Client: The target is a bacterial carboxymuconolactone decarboxylase-like domain-containing protein. Where does my 93-residue minibinder sit on it?

Target: MNYAKISPKIMNPLYKCYDEIQKCELDQSLILLVEMRTSQINGCAYCCRLHAEMGRKLGIEEEKLDKLPGWFNSRIYNQKEVLALEWCEALTIGLRDKDLNDLRERLEELFSEKELVDLTSAISVMNALNRMAISIGDHS

Starting binder: GVREDLSEIFDEFHPIIEIFRKYGDELTEEDLEEIRQESAEIKEELAEVAAEIKADPDLQTQEIMLNLGVVEGMGAKIDRNIARGRARIAAAQ

A model of the two together, with the target as the first chain:
Amino acid sequence: MNYAKISPKIMNPLYKCYDEIQKCELDQSLILLVEMRTSQINGCAYCCRLHAEMGRKLGIEEEKLDKLPGWFNSRIYNQKEVLALEWCEALTIGLRDKDLNDLRERLEELFSEKELVDLTSAISVMNALNRMAISIGDHS
Amino acid sequence: GVREDLSEIFDEFHPIIEIFRKYGDELTEEDLEEIRQESAEIKEELAEVAAEIKADPDLQTQEIMLNLGVVEGMGAKIDRNIARGRARIAAAQ
């Protein structure tokens, strides 16, 4: 179903959150990597294709995009990227079973408080958009 | 359609972002004003596409809305880079 057309009063604020995340001071390439990885974890094929296409156009190294499903076994990601990818894994898979304190402390060493809120928001909003698309979206 | 328009606007913004990445600390006030003017023209194109999307609920798919967000984010990044460059020049005077 076209949920954005059916319920714009609820969906439009969610898209506005996505829009503001794209405008924040976090590196847009980092945001796209994290949004793409979140989409891979959730199995949103359309969102994966969209973010891969955008990443290539933004000049993200093709190897980083290609290796993203196995990022934890690759050394091509810098320290900020590794921590952000760990964060999206922890927030997307088995959150109730995770002790986030050590990971959050490591993130706080590299990200400001605002950046960490924005990064966490990017992951959270992408999860919501993935869930809408996978569950009640048109599966094309 | 609007998807192709957004892709074209994306491709117009990208070279400007690359200029800042490659030459940001070397850009003069004249360079920054030229970039601002070019970016303003691209933003007028974007505003037209955004208005078309807003006026037609059938265009407000998640694909188009996310594409619009990314392209608008590029514009905002360019604005911040111009402001940063001007602050750098002012501090050096």

Consultant: On a mostly helical surface, where target Y15, Y18, L50, M54 and L129 form a hydrophobic patch edged by charges. Binder helix 3 covers it, while helix 1 meets target K57. All structures and binding changes here are computed predictions, not observations. Each mutant is compared with the template, the best design so far.

Client: Binder N67, in helix 3, touches target M54. How does N67F affect recognition?

Consultant: Predicted recognition improves, and this becomes the template. Phenylalanine also touches M54, probably suiting its greasy side chain better than an amide does.

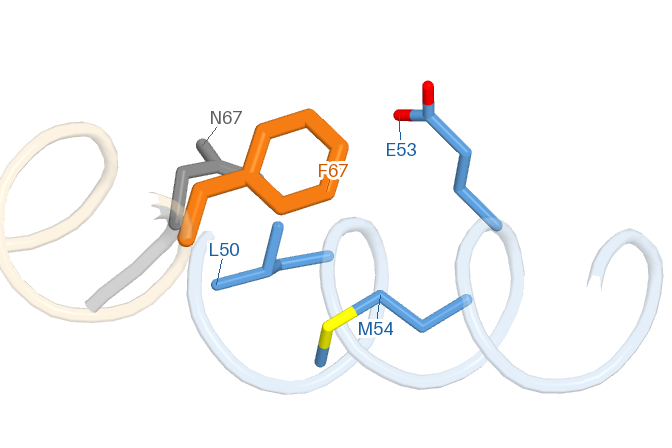
N67F beside target L50, E53 and M54, with the old side chain gray, the new orange and target residues blue. Each close-up shows one of several predicted models, with close polar atoms joined by dashes; the text goes by what most predictions agree on, which may be fewer bonds.

Client: Could V70Y, where helix 3 meets target Y18, Q22 and M54, weaken the interaction?

Consultant: Unlikely; predicted binding stays similar. Tyrosine keeps M54 but trades the others for target Q28 and L32, perhaps an even exchange.

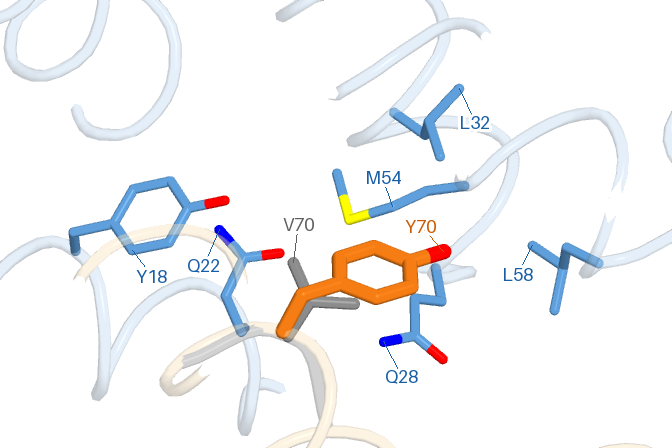
V70Y with target Y18, Q22, Q28, L32 and M54.

Client: Binder R84, in helix 3, pairs with target E25. Could R84K cost some grip?

Consultant: No, the modelled grip holds. Lysine finds no lasting partner, suggesting that salt bridge is dispensable.

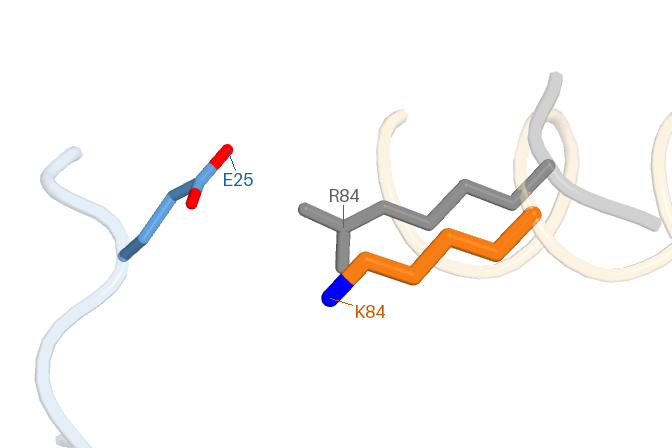
R84K with target E25.

Client: Binder L66, in helix 3, nestles against target Y15, Y18, L50 and L129. How would you characterise the bound state with L66A?

Consultant: Greatly destabilised, in the prediction. No reliable bound arrangement emerges; alanine probably leaves a hydrophobic cavity.

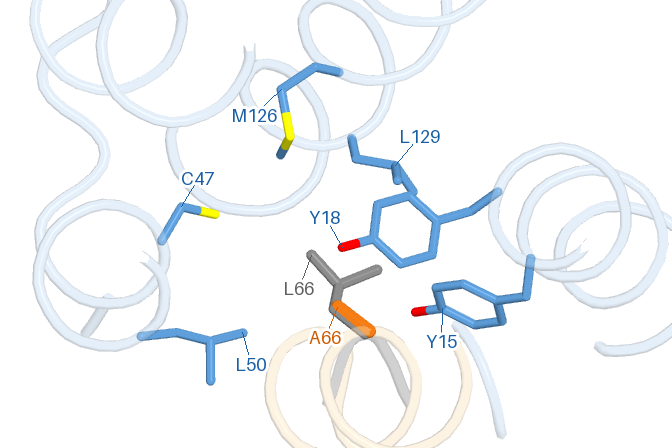
L66A overlaid on the template, with target Y15, Y18, L50 and L129.

Client: And how does L66I, at that same patch, affect recognition?

Consultant: Predicted recognition looks essentially the same. Isoleucine retains target Y18, L50 and L129, apparently supplying enough bulk.

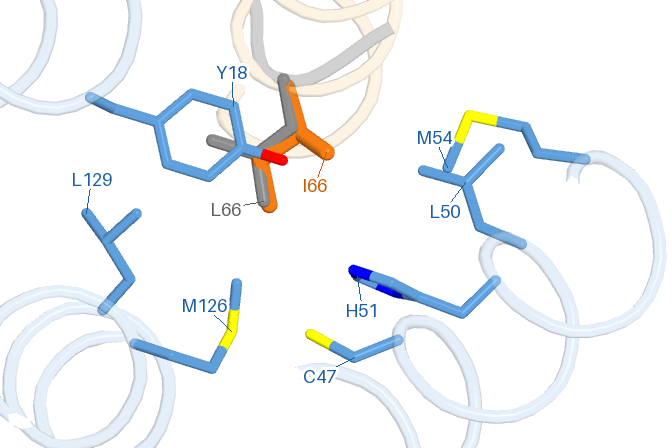
L66I with target Y18, L50 and L129.

Client: Could V70F, replacing the valine against target Y18, Q22 and M54, weaken the interaction?

Consultant: Unlikely; it is predicted to strengthen it greatly, and joins the template. The ring lies against target M54, K57 and L58. It probably buries more nonpolar surface, in a placement that tyrosine's hydroxyl may disfavor.

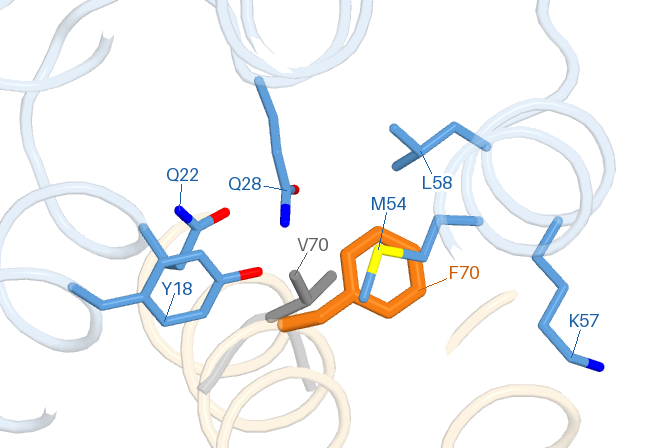
V70F with target Y18, Q22, M54, K57 and L58.

Client: Binder K77, in helix 3, only grazes target Q28. Could K77S cost some grip?

Consultant: Yes, the modelled grip loosens. Serine makes no lasting contact, but so small a contact change hardly explains the loss.

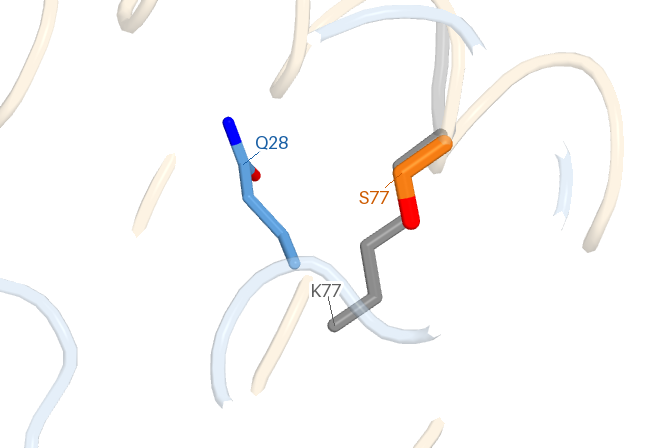
K77S with target Q28.

Client: What does L66V, at the patch of target Y15, Y18, L50 and L129, do to the bound state?

Consultant: It is predicted to be strongly destabilised. Valine reaches only Y18, so it seems too short where leucine and isoleucine suffice.

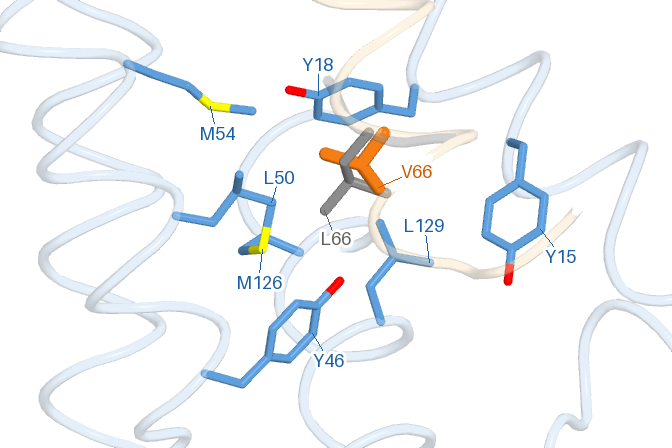
L66V with target Y15, Y18, L50 and L129.

Client: Binder E72, in helix 3, lies near the like-charged target D19. Can you help me understand recognition with E72S?

Consultant: Predicted recognition is about the same. Serine has no stable partner, and any relief from repulsion may be offset by contacts lost elsewhere.

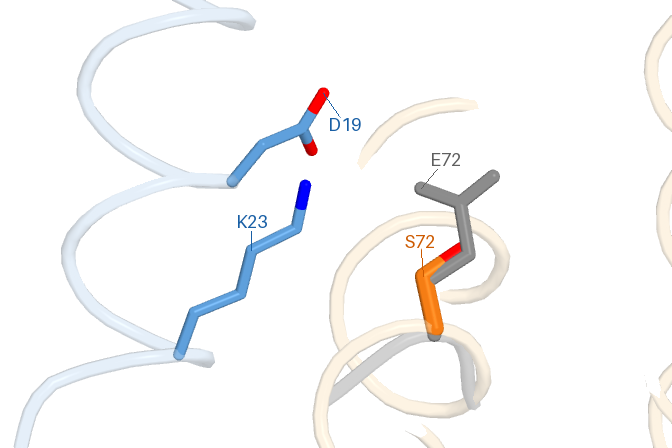
E72S with target D19 and K23.

Client: Binder S7, in helix 1, hydrogen-bonds to target K57. Could S7Y weaken the interaction?

Consultant: Yes, weaker binding is expected. Tyrosine bonds to target E53 instead, and binder F67 also loses K57, suggesting the bulky ring disturbs that lysine's surroundings.

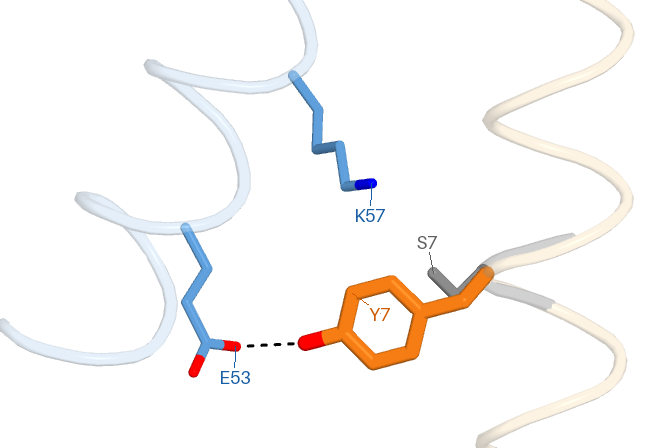
S7Y with target E53 and K57.

Client: Binder E63, in helix 3, touches target Y46 and L50 and forms a salt bridge with R49. Could E63F cost some grip?

Consultant: Yes, the modelled grip loosens sharply. The binder's placement becomes uncertain, plausibly because a bulky, uncharged ring cannot replace the charge pair.

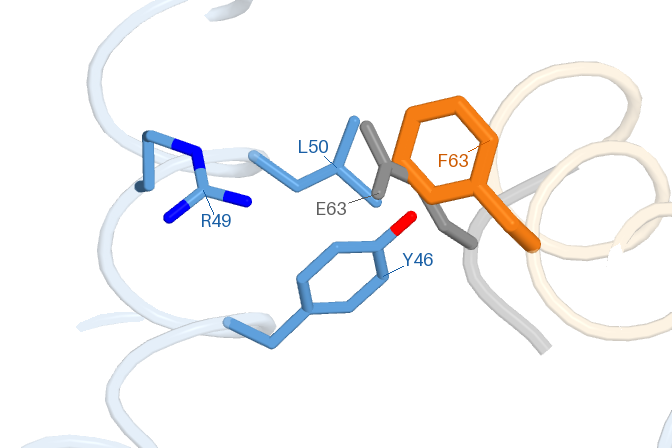
E63F with target Y46, R49 and L50.

Client: Binder F10, in helix 1, rests on target K57. How would you characterise the impact of F10A?

Consultant: The computed bound state is stabilised, making this the template. Alanine still touches K57, binder D11 and M74 now lean on it too, and binder K77 pairs with target D27. Less bulk may let the neighbours settle closer.

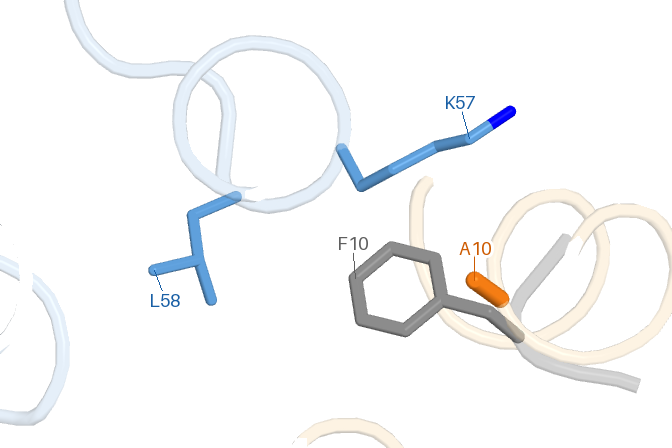
F10A with target K57 and L58.

Client: How does A10Y, replacing that alanine against target K57, affect recognition?

Consultant: Predicted recognition suffers. Tyrosine touches K57 and bonds to its backbone, but binder H14 loses its own bond there and D11 its packing, again suggesting crowding.

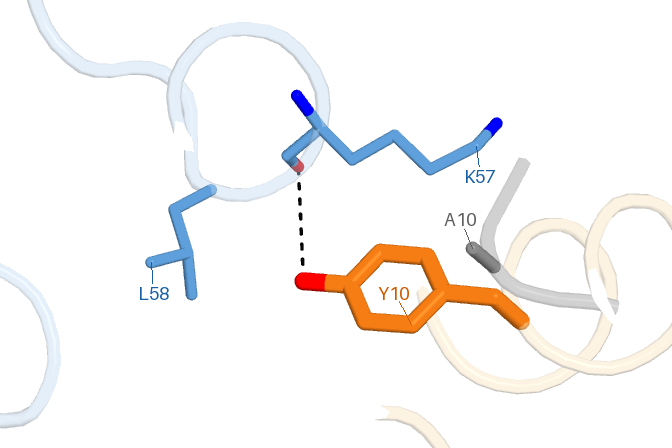
A10Y with target K57 and L58.

Client: Binder A90, late in helix 3, has no regular target partner. Could A90K weaken the interaction?

Consultant: Unlikely; similar binding is expected. Lysine also seems to stay out of reach.

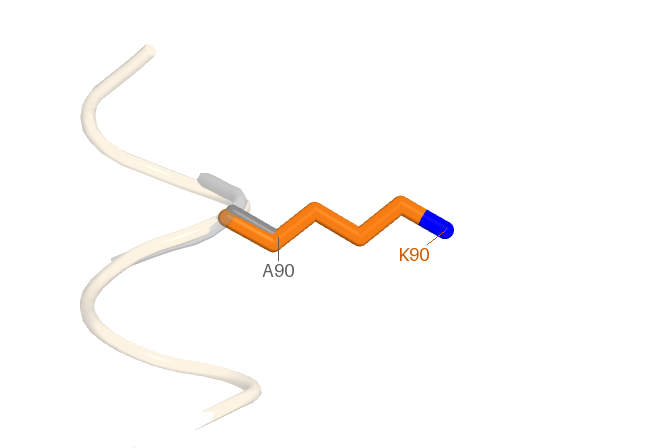
A90K, with no target residue close enough to draw.

Client: Could E72N, replacing the glutamate near target D19, cost some grip?

Consultant: No, the modelled grip stays as before. Asparagine hydrogen-bonds to D19 and touches target K23, yet, as with serine, this position appears to matter little.

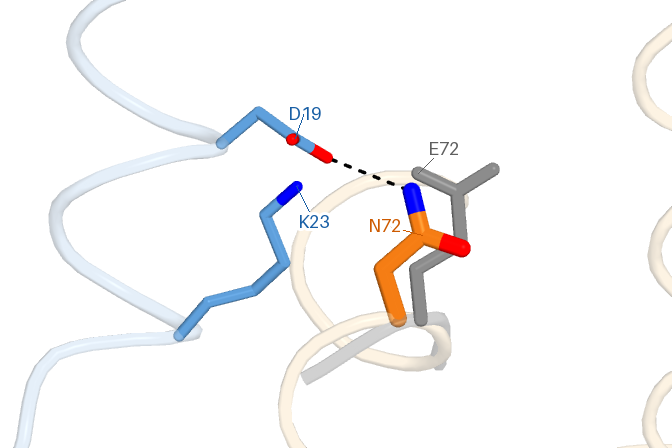
E72N with target D19 and K23.

Client: Binder G73, in helix 3, skims target Q22, K23 and Q28. How does G73H affect the bound state?

Consultant: The prediction is destabilisation. Histidine bonds to the Q22 backbone and touches K23, but binder A76 loses K23 and F70 loses its backbone bond to Q28. The ring may wedge the surfaces apart.

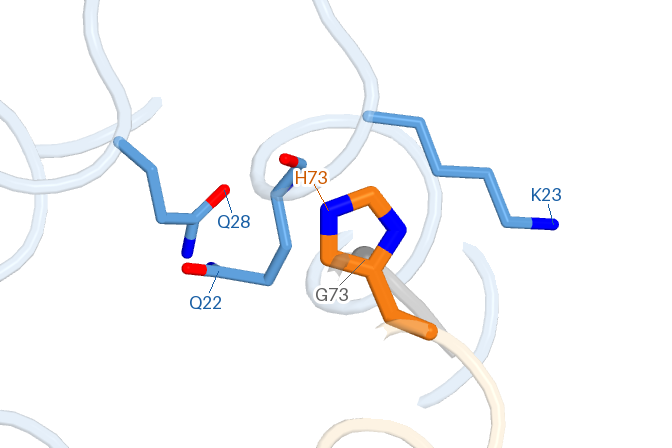
G73H with target Q22, K23 and Q28.

Client: Binder F67 now touches target L50, E53 and M54. I wonder what F67Y does to recognition.

Consultant: It looks essentially unchanged in the prediction. Tyrosine keeps those contacts and hydrogen-bonds to E53, so the shared ring probably does the work.

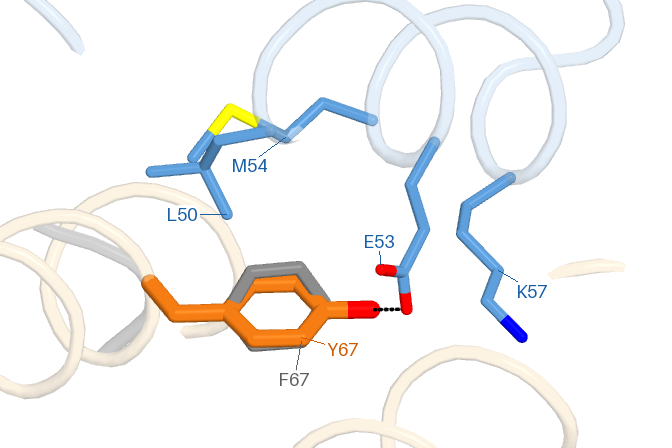
F67Y with target L50, E53 and M54.

Client: Binder F70 lies against target Q28, M54, K57 and L58. Could F70K weaken the interaction?

Consultant: Yes, predicted binding weakens. Lysine contacts target Y18, Q22 and M54 and forms a salt bridge with E35, which probably cannot repay burying a charge and losing the ring.

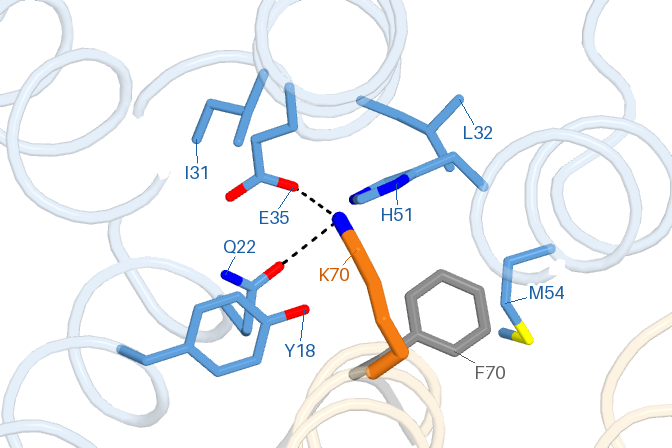
F70K with target Y18, Q22, E35 and M54.

Client: Binder H14, in helix 1, hydrogen-bonds to the backbone of target K57. Could H14R cost some grip?

Consultant: No, the expected grip is similar. Arginine bonds to the backbone of target R56 and rests on K57, apparently a fair substitute.

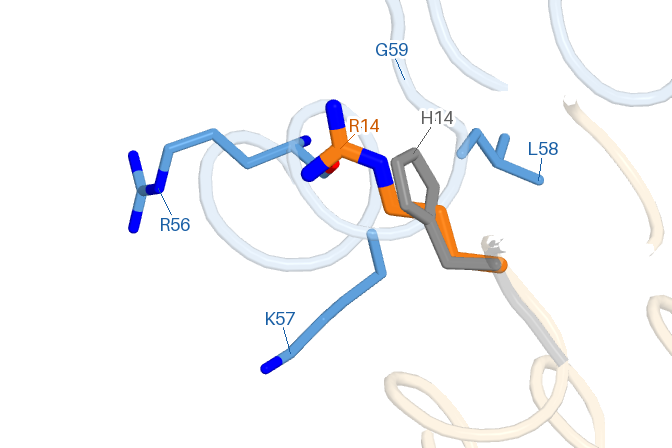
H14R with target R56 and K57.

Client: Which design comes out best overall?

Consultant: F10A/N67F/V70F, with far better predicted binding than the start and a confidently modelled interface.

Its sequence: GVREDLSEIADEFHPIIEIFRKYGDELTEEDLEEIRQESAEIKEELAEVAAEIKADPDLQTQEIMLFLGFVEGMGAKIDRNIARGRARIAAAQ

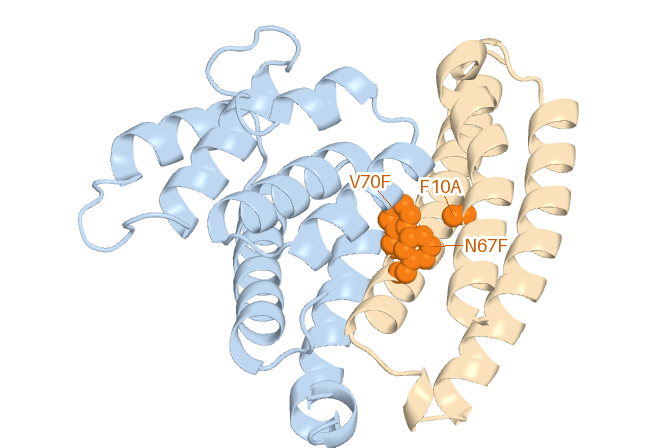
The final complex, target pale blue and binder pale orange, with the F10A/N67F/V70F side chains as orange spheres.

Client: So what does this target want from a binder?

Consultant: The predictions favor a hydrophobic face on binder helix 3: leucine or isoleucine at 66 against target Y18, L50 and L129, phenylalanine or tyrosine at 67 beside M54, and phenylalanine at 70 against M54, K57 and L58. Around it, they favor keeping binder E63 opposite target R49, lysine at 77, and small residues at 7, 10 and 73. Binder Q62 also hydrogen-bonds to target Y3 and Y15, though no mutant tests its importance.

Binder positions 14, 72, 84 and 90 tolerate the replacements tried. The predictions argue against shortening 66, putting lysine at 70, or placing rings at 7, 10, 63 or 73, and an added hydrogen bond or salt bridge is no guarantee of a gain.